The target is acyl-coenzyme A thioesterase THEM4 from Eubacteriales.

Target sequence: MKTTNLDNCFGCGKDNPIGLHLKNSYIGEKSHIQFEVKTQYCGHPGLMHGGVTGILFDEVMFYAIARLGIETVTLTMNIEYISPALEGHILICEAEIENHDGRKIDVVAEINDAETGKLIGKAKGKFLEVDLDKVLKK

Starting minibinder sequence: DEFAEVLRTSKTPAEIRRRLLALARANPVPEAAESLIAQYRDLERRRRASGGSDGAVLRQYLAVFIVMARLQEEGNEEYKARFQQ

Computed backbone of the complex, before any changes:
Amino acid sequence: MKTTNLDNCFGCGKDNPIGLHLKNSYIGEKSHIQFEVKTQYCGHPGLMHGGVTGILFDEVMFYAIARLGIETVTLTMNIEYISPALEGHILICEAEIENHDGRKIDVVAEINDAETGKLIGKAKGKFLEVDLDKVLKK
Amino acid sequence: DEFAEVLRTSKTPAEIRRRLLALARANPVPEAAESLIAQYRDLERRRRASGGSDGAVLRQYLAVFIVMARLQEEGNEEYKARFQQ
């Protein structure tokens, strides 16, 4: 059971006072995160900061991989920003594993605006299975 | 099916979410879950068929998705088990 203590995670950690407190759910083979764009997440007035989009993608992809029971690190993440994410709107982030070849896992994700039906962005992530104890080795 | 009727007769995503949640809570979990899964799968097929370009289908898909996620989040292990199939 002992893989990662996420209590202080900036994305989902319940104990991180400045975190996003994201909650994941699974439907079929997809991981999902519902996110409301609050004012404090905006960069340009009324628009979510693009960095928050990156965190949402990273978190939803992480949970897509978490079902495999393995530890990974992000190798690359390629994000296509399609439409602006609007203050006050609910976003739905979803991800699923596209390919799992040896230690390499490809994950695809998208974020949609649940109010307008517009695509906010797409992402593709490449992850590598690692032993976190070795990565953290002093 | 009452769940399908909600999708046909609702004007906004918020209305869909409100009505589906009420309907799910008024029915036994097995029946509600089966109906929500059926709607989710149908909408996912239609969304893929349109290449994601049908905004009305996408809005319905996302509304159903939010309802399913919320039902799982409320801690009902039967919804979790059924939706993860």

All structures and outcomes here are computed rather than measured, with each effect judged by comparing predicted interfaces.

Step 1 makes the mutation F65L in helix 4 of the binder, where the phenylalanine rests on the target's strand residues I27, H32 and I92. The design ranks higher than the start and becomes the baseline. L65 keeps target I27 and H32 and trades I92 for E94, while binder R41 gains a salt bridge to target E29. A side chain smaller than an aromatic ring may fit this spot more easily.

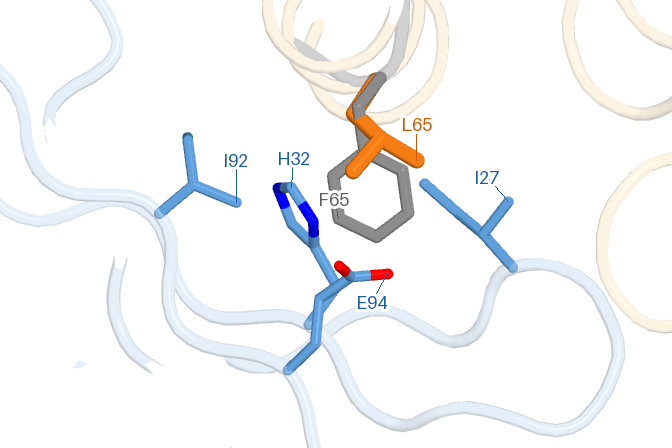
F65L beside target I27, H32, I92 and E94, with the old side chain in gray, the new one in orange and the target's residues in blue. Dashes in these pictures mark polar contacts in a single prediction; some don't hold up in repeat predictions, and the text doesn't count them.

Step 2 pairs R17K in helix 2 with R41K in helix 3. The arginines form salt bridges with target E115 and E29, respectively. Predicted affinity is essentially unchanged, and the baseline stays. Neither lysine holds a lasting contact with the target, which suggests that these bridges contribute little.

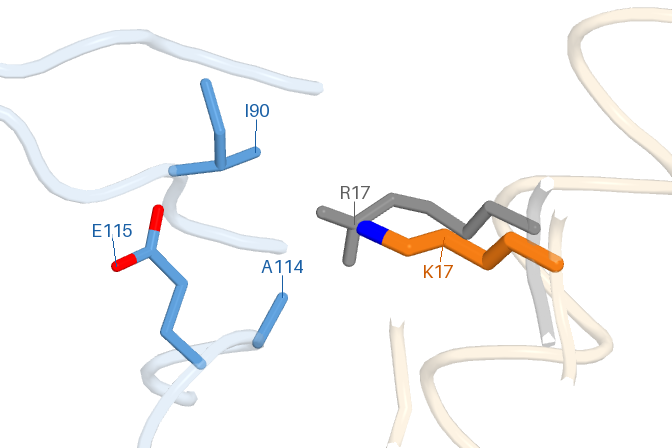
R17K with target I90, A114 and E115.

Step 3 combines Y40Q in helix 3 with L65Y and Q72N in helix 4. In the baseline, Y40 lies against target I27, L65 touches target I27, H32 and E94, and Q72 hydrogen-bonds to the backbone of target Y26. The variant ranks far lower and is dropped. Q40 loses its hold on the target, N72 only grazes target S25, and Y65 sits on target I27, H32 and I92, as the original phenylalanine does. The binder's R41 bridge also goes. Lost packing, a lost hydrogen bond and the return of a ring could each contribute.

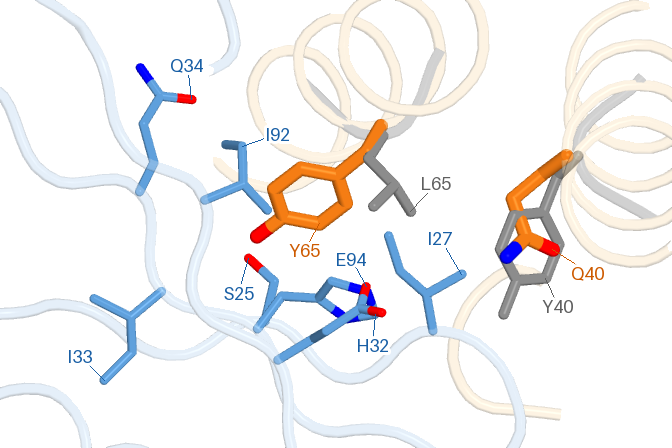
L65Y and Y40Q among target residues including I27, H32, I92 and E94.

Step 4 tests Y40D alone, replacing the ring that covers target I27 with a short acid. Predicted affinity decreases, so Y40 is kept. D40 hardly reaches I27, and although binder P13 now meets target E115, the R41 bridge and the packing of binder Y61 on target E94 are lost. The likely cause is that aspartate cannot shield a hydrophobic side chain as tyrosine does.

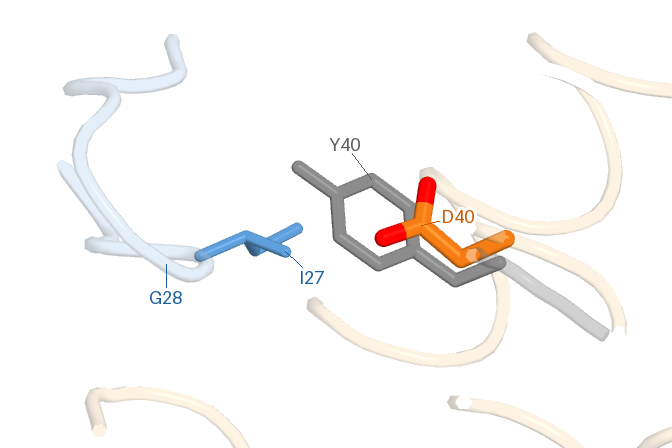
Y40D with target I27 and G28.

Step 5 introduces I66E and A69P in helix 4, where I66 contacts target Q34 and I92 and A69 contacts target H32. This design ranks lower and is set aside. E66 stays on target Q34 and adds a backbone hydrogen bond with it, but leaves I92 and brings a negative charge near target E115. P69 touches target S25, I27 and H32, and several contacts shift elsewhere. Charge repulsion is a plausible cost, as is proline's tendency to distort a helix.

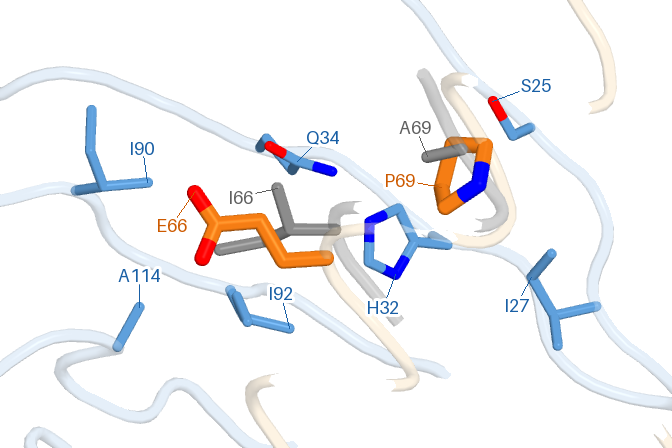
I66E and A69P near target S25, I27, H32, Q34 and I92.

In step 6, R17Y replaces the helix 2 arginine that pairs with target E115. The ranking is about level, and the baseline is retained. Y17 finds no stable partner, and binder R59, L62 and I66 lose their links to target T116, A114 and Q34, respectively. As with lysine at this position, the salt bridge appears dispensable.

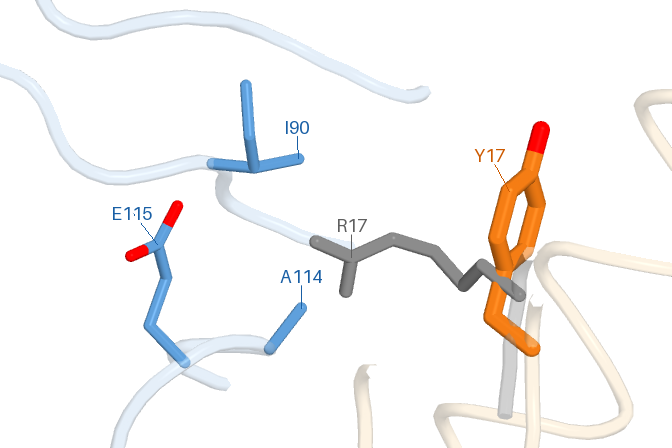
R17Y with target I90, A114 and E115.

Step 7 makes Y61N in helix 4. The tyrosine both leans on target E94 and hydrogen-bonds to it. Predicted affinity decreases sharply, and Y61 stays. The variant cannot be placed on the target with confidence, so its contacts are unknown. Asparagine can form hydrogen bonds too, but probably lacks the reach and the broad packing surface needed here.

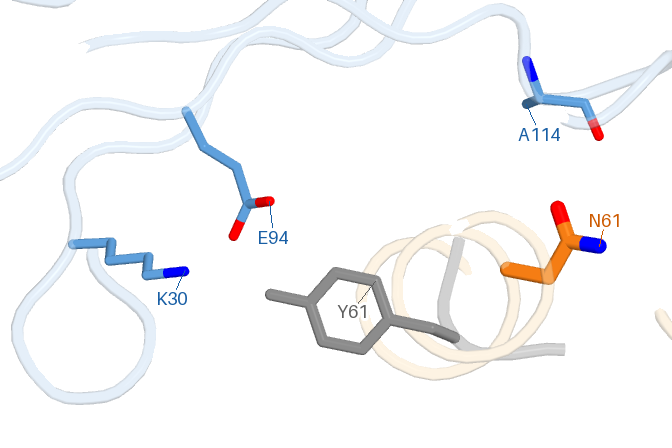
Y61N, laid onto the earlier design's pose, with target K30, E94 and A114.

Step 8 changes helix 4 with G55E, L62V and L65Q. G55 has no consistent target contact, L62 sits on target I92, N112 and A114, and L65 on target I27, H32 and E94. The design ranks higher, and all three mutations enter the baseline. E55 lies against target G117 and forms a salt bridge with target K118, which binder L58 now touches too. V62 keeps the leucine's partners, and Q65 stays on target I27 while hydrogen-bonding to E94. Better matching of the target's charged groups may explain the gain, though this step cannot apportion the credit.

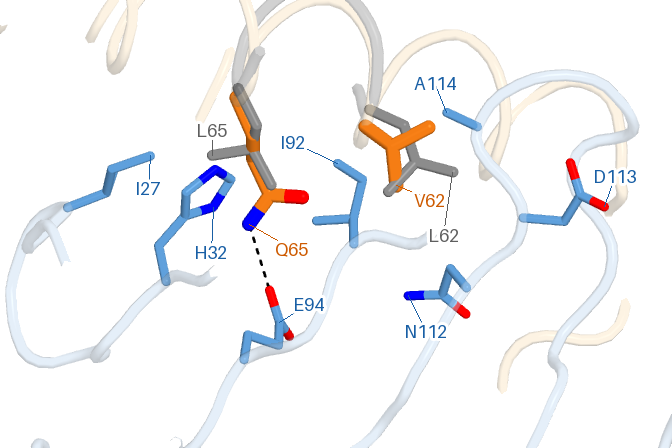
L62V and L65Q with target I27, H32, I92, E94, N112 and A114.

Step 9 joins K11R, at a loop position with no lasting target contact, to L58S in helix 4, where the leucine spreads over target N112, G117, K118 and L119. Predicted affinity increases, and both mutations are carried forward. R11 still does not engage the target, S58 touches only target G117, and binder R59 gains packing against target E115. The contacts do not readily explain the gain. Possibly a small side chain lets the helix settle more comfortably against this target loop.

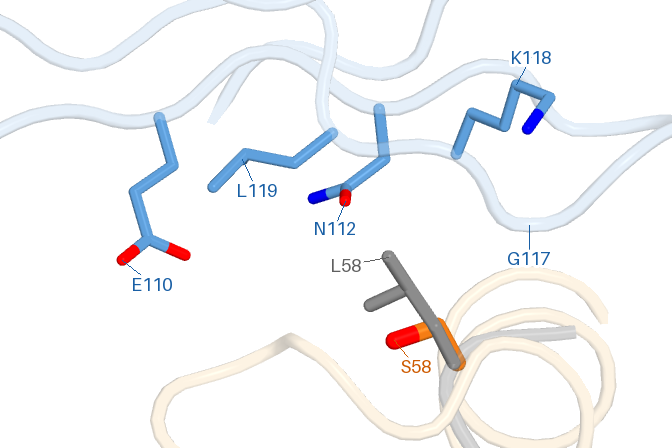
L58S with target E110, N112, G117, K118 and L119.

Step 10 tries E55Y and Y61S. E55 rests on target G117 and K118 and pairs with the lysine's charge, while Y61 hydrogen-bonds to target K30 and E94 and packs against the latter. The pair ranks lower and is not kept. Y55 preserves the packing without the salt bridge, and S61 falls out of contact. Nearby, binder Q65 loses its hydrogen bond to target E94, and binder R47 turns from target N112 toward E94. Given step 7, removing Y61 probably accounts for part of the decline.

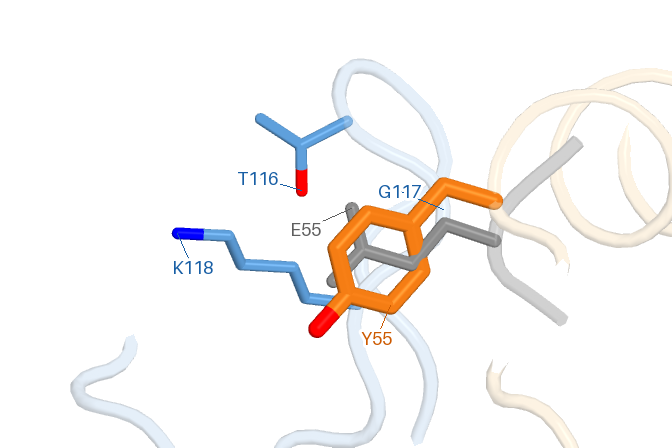
E55Y with target T116, G117 and K118.

Step 11 combines S58Q with Q84H and Q85R at the binder's C-terminus. S58 touches target G117, Q84 in helix 5 lies on target Y26 and makes a backbone hydrogen bond with target R67, and Q85 just brushes target G28. Predicted affinity decreases, leaving the baseline in place. H84 and R85 reproduce the old contacts. Q58 adds hydrogen bonds to target N112 and the G117 backbone, but binder R47 and E55 lose their respective contacts with those same residues. The longer side chain may be displacing its neighbors, although the terminal mutations could also matter.

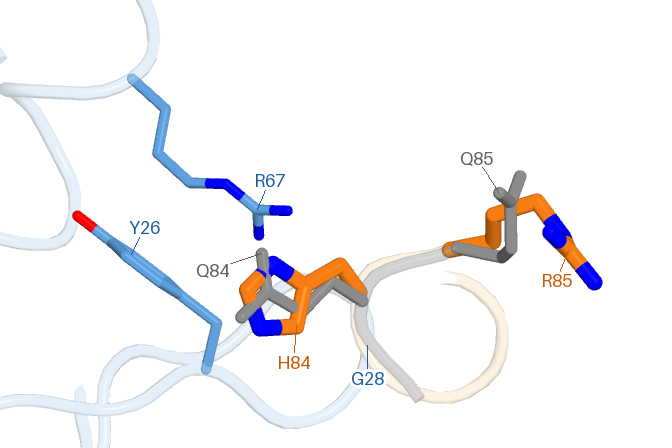
Q84H and Q85R with target Y26, G28 and R67.

Step 12 makes E55D and R59Q in helix 4. E55 contacts target G117 and K118, and R59 runs along target E115, T116 and G117, hydrogen-bonding to the T116 backbone. The result ranks lower, so neither is adopted. D55 keeps the salt bridge to target K118 but loses the packing, and Q59 bonds to the backbone of target E115 while resting only on T116. Shorter side chains seem to cover this loop less well, even with polar links in place.

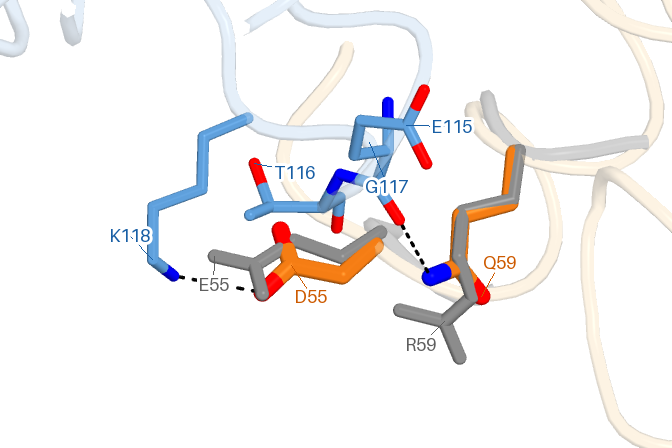
R59Q and E55D along target E115, T116, G117 and K118.

Step 13 restores starting residues through E55G, S58L and Q65F. In the baseline, E55 and S58 meet the target loop around G117, and Q65 touches target I27 and H32 and hydrogen-bonds to E94. There is a large decrease in predicted affinity, and the variant is discarded. No reliable binding arrangement emerges, so contacts cannot explain it. This sequence differs from the start only by K11R and L62V, which hints that those mutations depend on the residues around them.

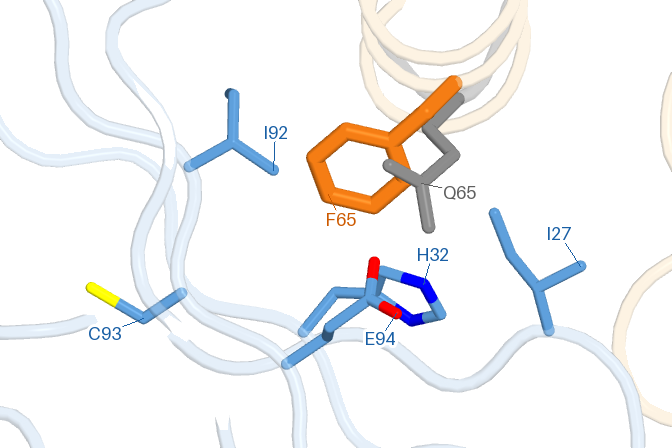
Q65F with target I27, H32, I92 and E94.

Step 14 tests Q65S alone, shortening the side chain that spans target I27, H32 and E94. The design ranks about the same, and Q65 remains in the baseline. S65 only skims target I27, H32 and I92 and makes no hydrogen bond to E94. Neither that bond nor close packing seems essential at this position.

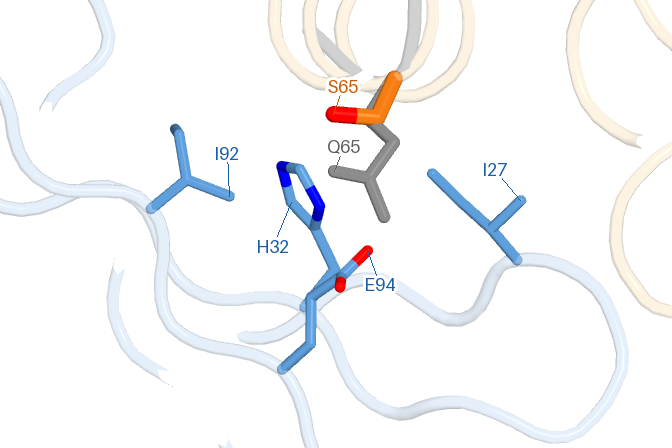
Q65S with target I27, H32, I92 and E94.

In step 15, Q65L swaps the same glutamine, with its hydrogen bond to target E94, for a hydrophobic residue of similar size. Predicted affinity decreases, and the glutamine stays. L65 packs against target I27, H32 and E94 without the bond. Since serine also lacks the bond and is tolerated, the likelier cost is a nonpolar group pressed against the charged E94. This supports a share for L65Q in the gain at step 8.

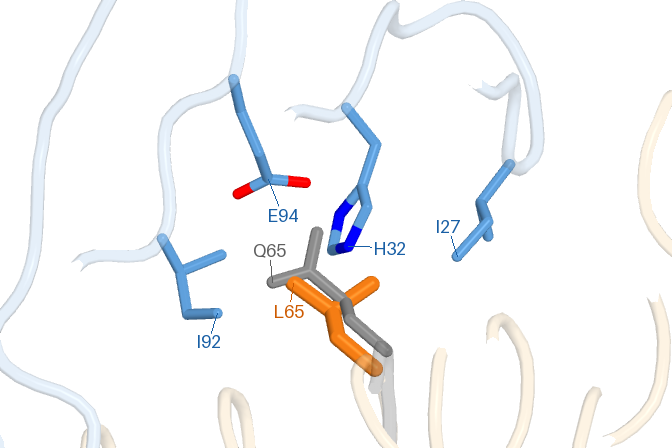
Q65L with target I27, H32, I92 and E94.

Step 16 brings together P13F in helix 2 with Q65H and I66Q. P13 touches target E115, Q65 engages target I27, H32 and E94, and I66 lies on target Q34 and I92. The combination ranks far lower and is dropped. F13 extends to target A114, H65 keeps the hydrogen bond to target E94 while packing more widely, and Q66 exchanges target Q34 for A114. Further along, binder E55 and S58 come off target G117, and the bridge to target K118 breaks. The added bulk may shift the binder away from that loop.

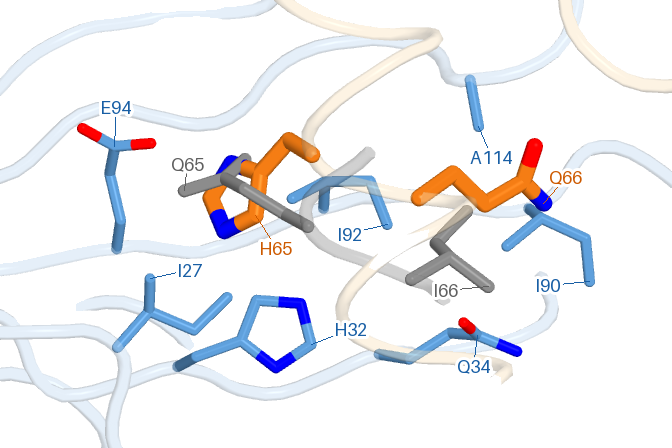
Q65H and I66Q among target I27, H32, Q34, I92, E94 and A114.

Step 17 makes V62F, Q65R and I66H in helix 4. V62 contacts target I92, N112 and A114, Q65 contacts target I27, H32 and E94, and I66 contacts target Q34 and I92. Predicted affinity decreases, and the baseline stands. R65 forms a salt bridge with target E94, H66 hydrogen-bonds to target Q34 but leaves I92, and F62 loses target A114. Binder Y40 also comes off target I27, and binder E44 and Y61 lose their links to target K30. The larger residues probably disturb more than their new bonds repay.

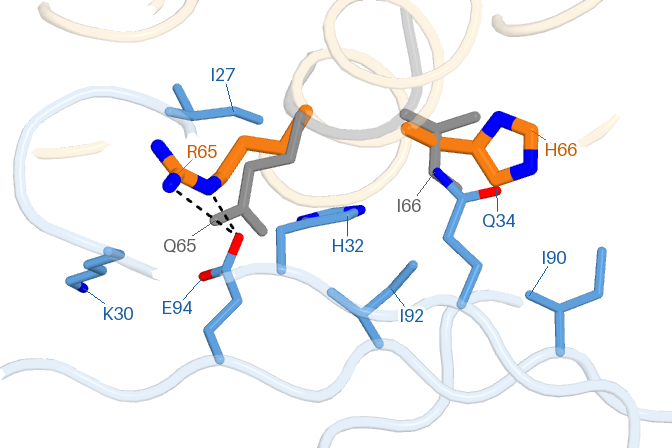
Q65R and I66H among target I27, K30, H32, Q34, I92 and E94.

The best design overall is the baseline from step 9, which carries K11R, G55E, L58S, L62V and F65Q relative to the start. It ranks far higher than the starting design, and its interface is predicted with confidence.

Final sequence: DEFAEVLRTSRTPAEIRRRLLALARANPVPEAAESLIAQYRDLERRRRASGGSDEAVSRQYVAVQIVMARLQEEGNEEYKARFQQ

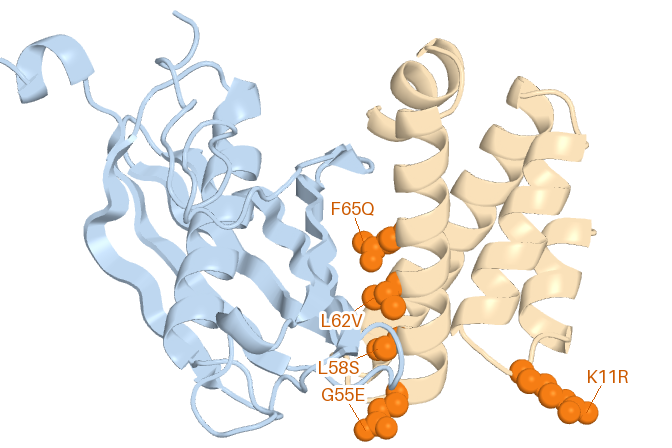
The whole final complex, with the target in pale blue, the binder in pale orange and the side chains that differ from the start as orange spheres.

Against this target, the predictions favor a binder that lays helix 4 across the strands bearing target I27, H32, I92 and E94 and along the target's E115 to K118 loop. The clearest preferences are for binder Y61, which reaches target K30 and E94, and binder Y40, which covers target I27 from helix 3. Binder position 65 does best with a neutral polar residue of modest size, glutamine or serine. Evidence from combined mutations also favors compact hydrophobic residues at binder positions 62 and 66 over target I92, and a small residue at 58 between the long, charged E55 and R59 facing the loop. The binder's salt bridges from positions 17 and 41 appear optional.

The predictions argue against shortening either tyrosine or placing leucine or phenylalanine at 65. With less certainty, they also disfavor an acid at 66, a proline within helix 4, and bulky additions that gain local bonds while pushing neighboring residues off the target.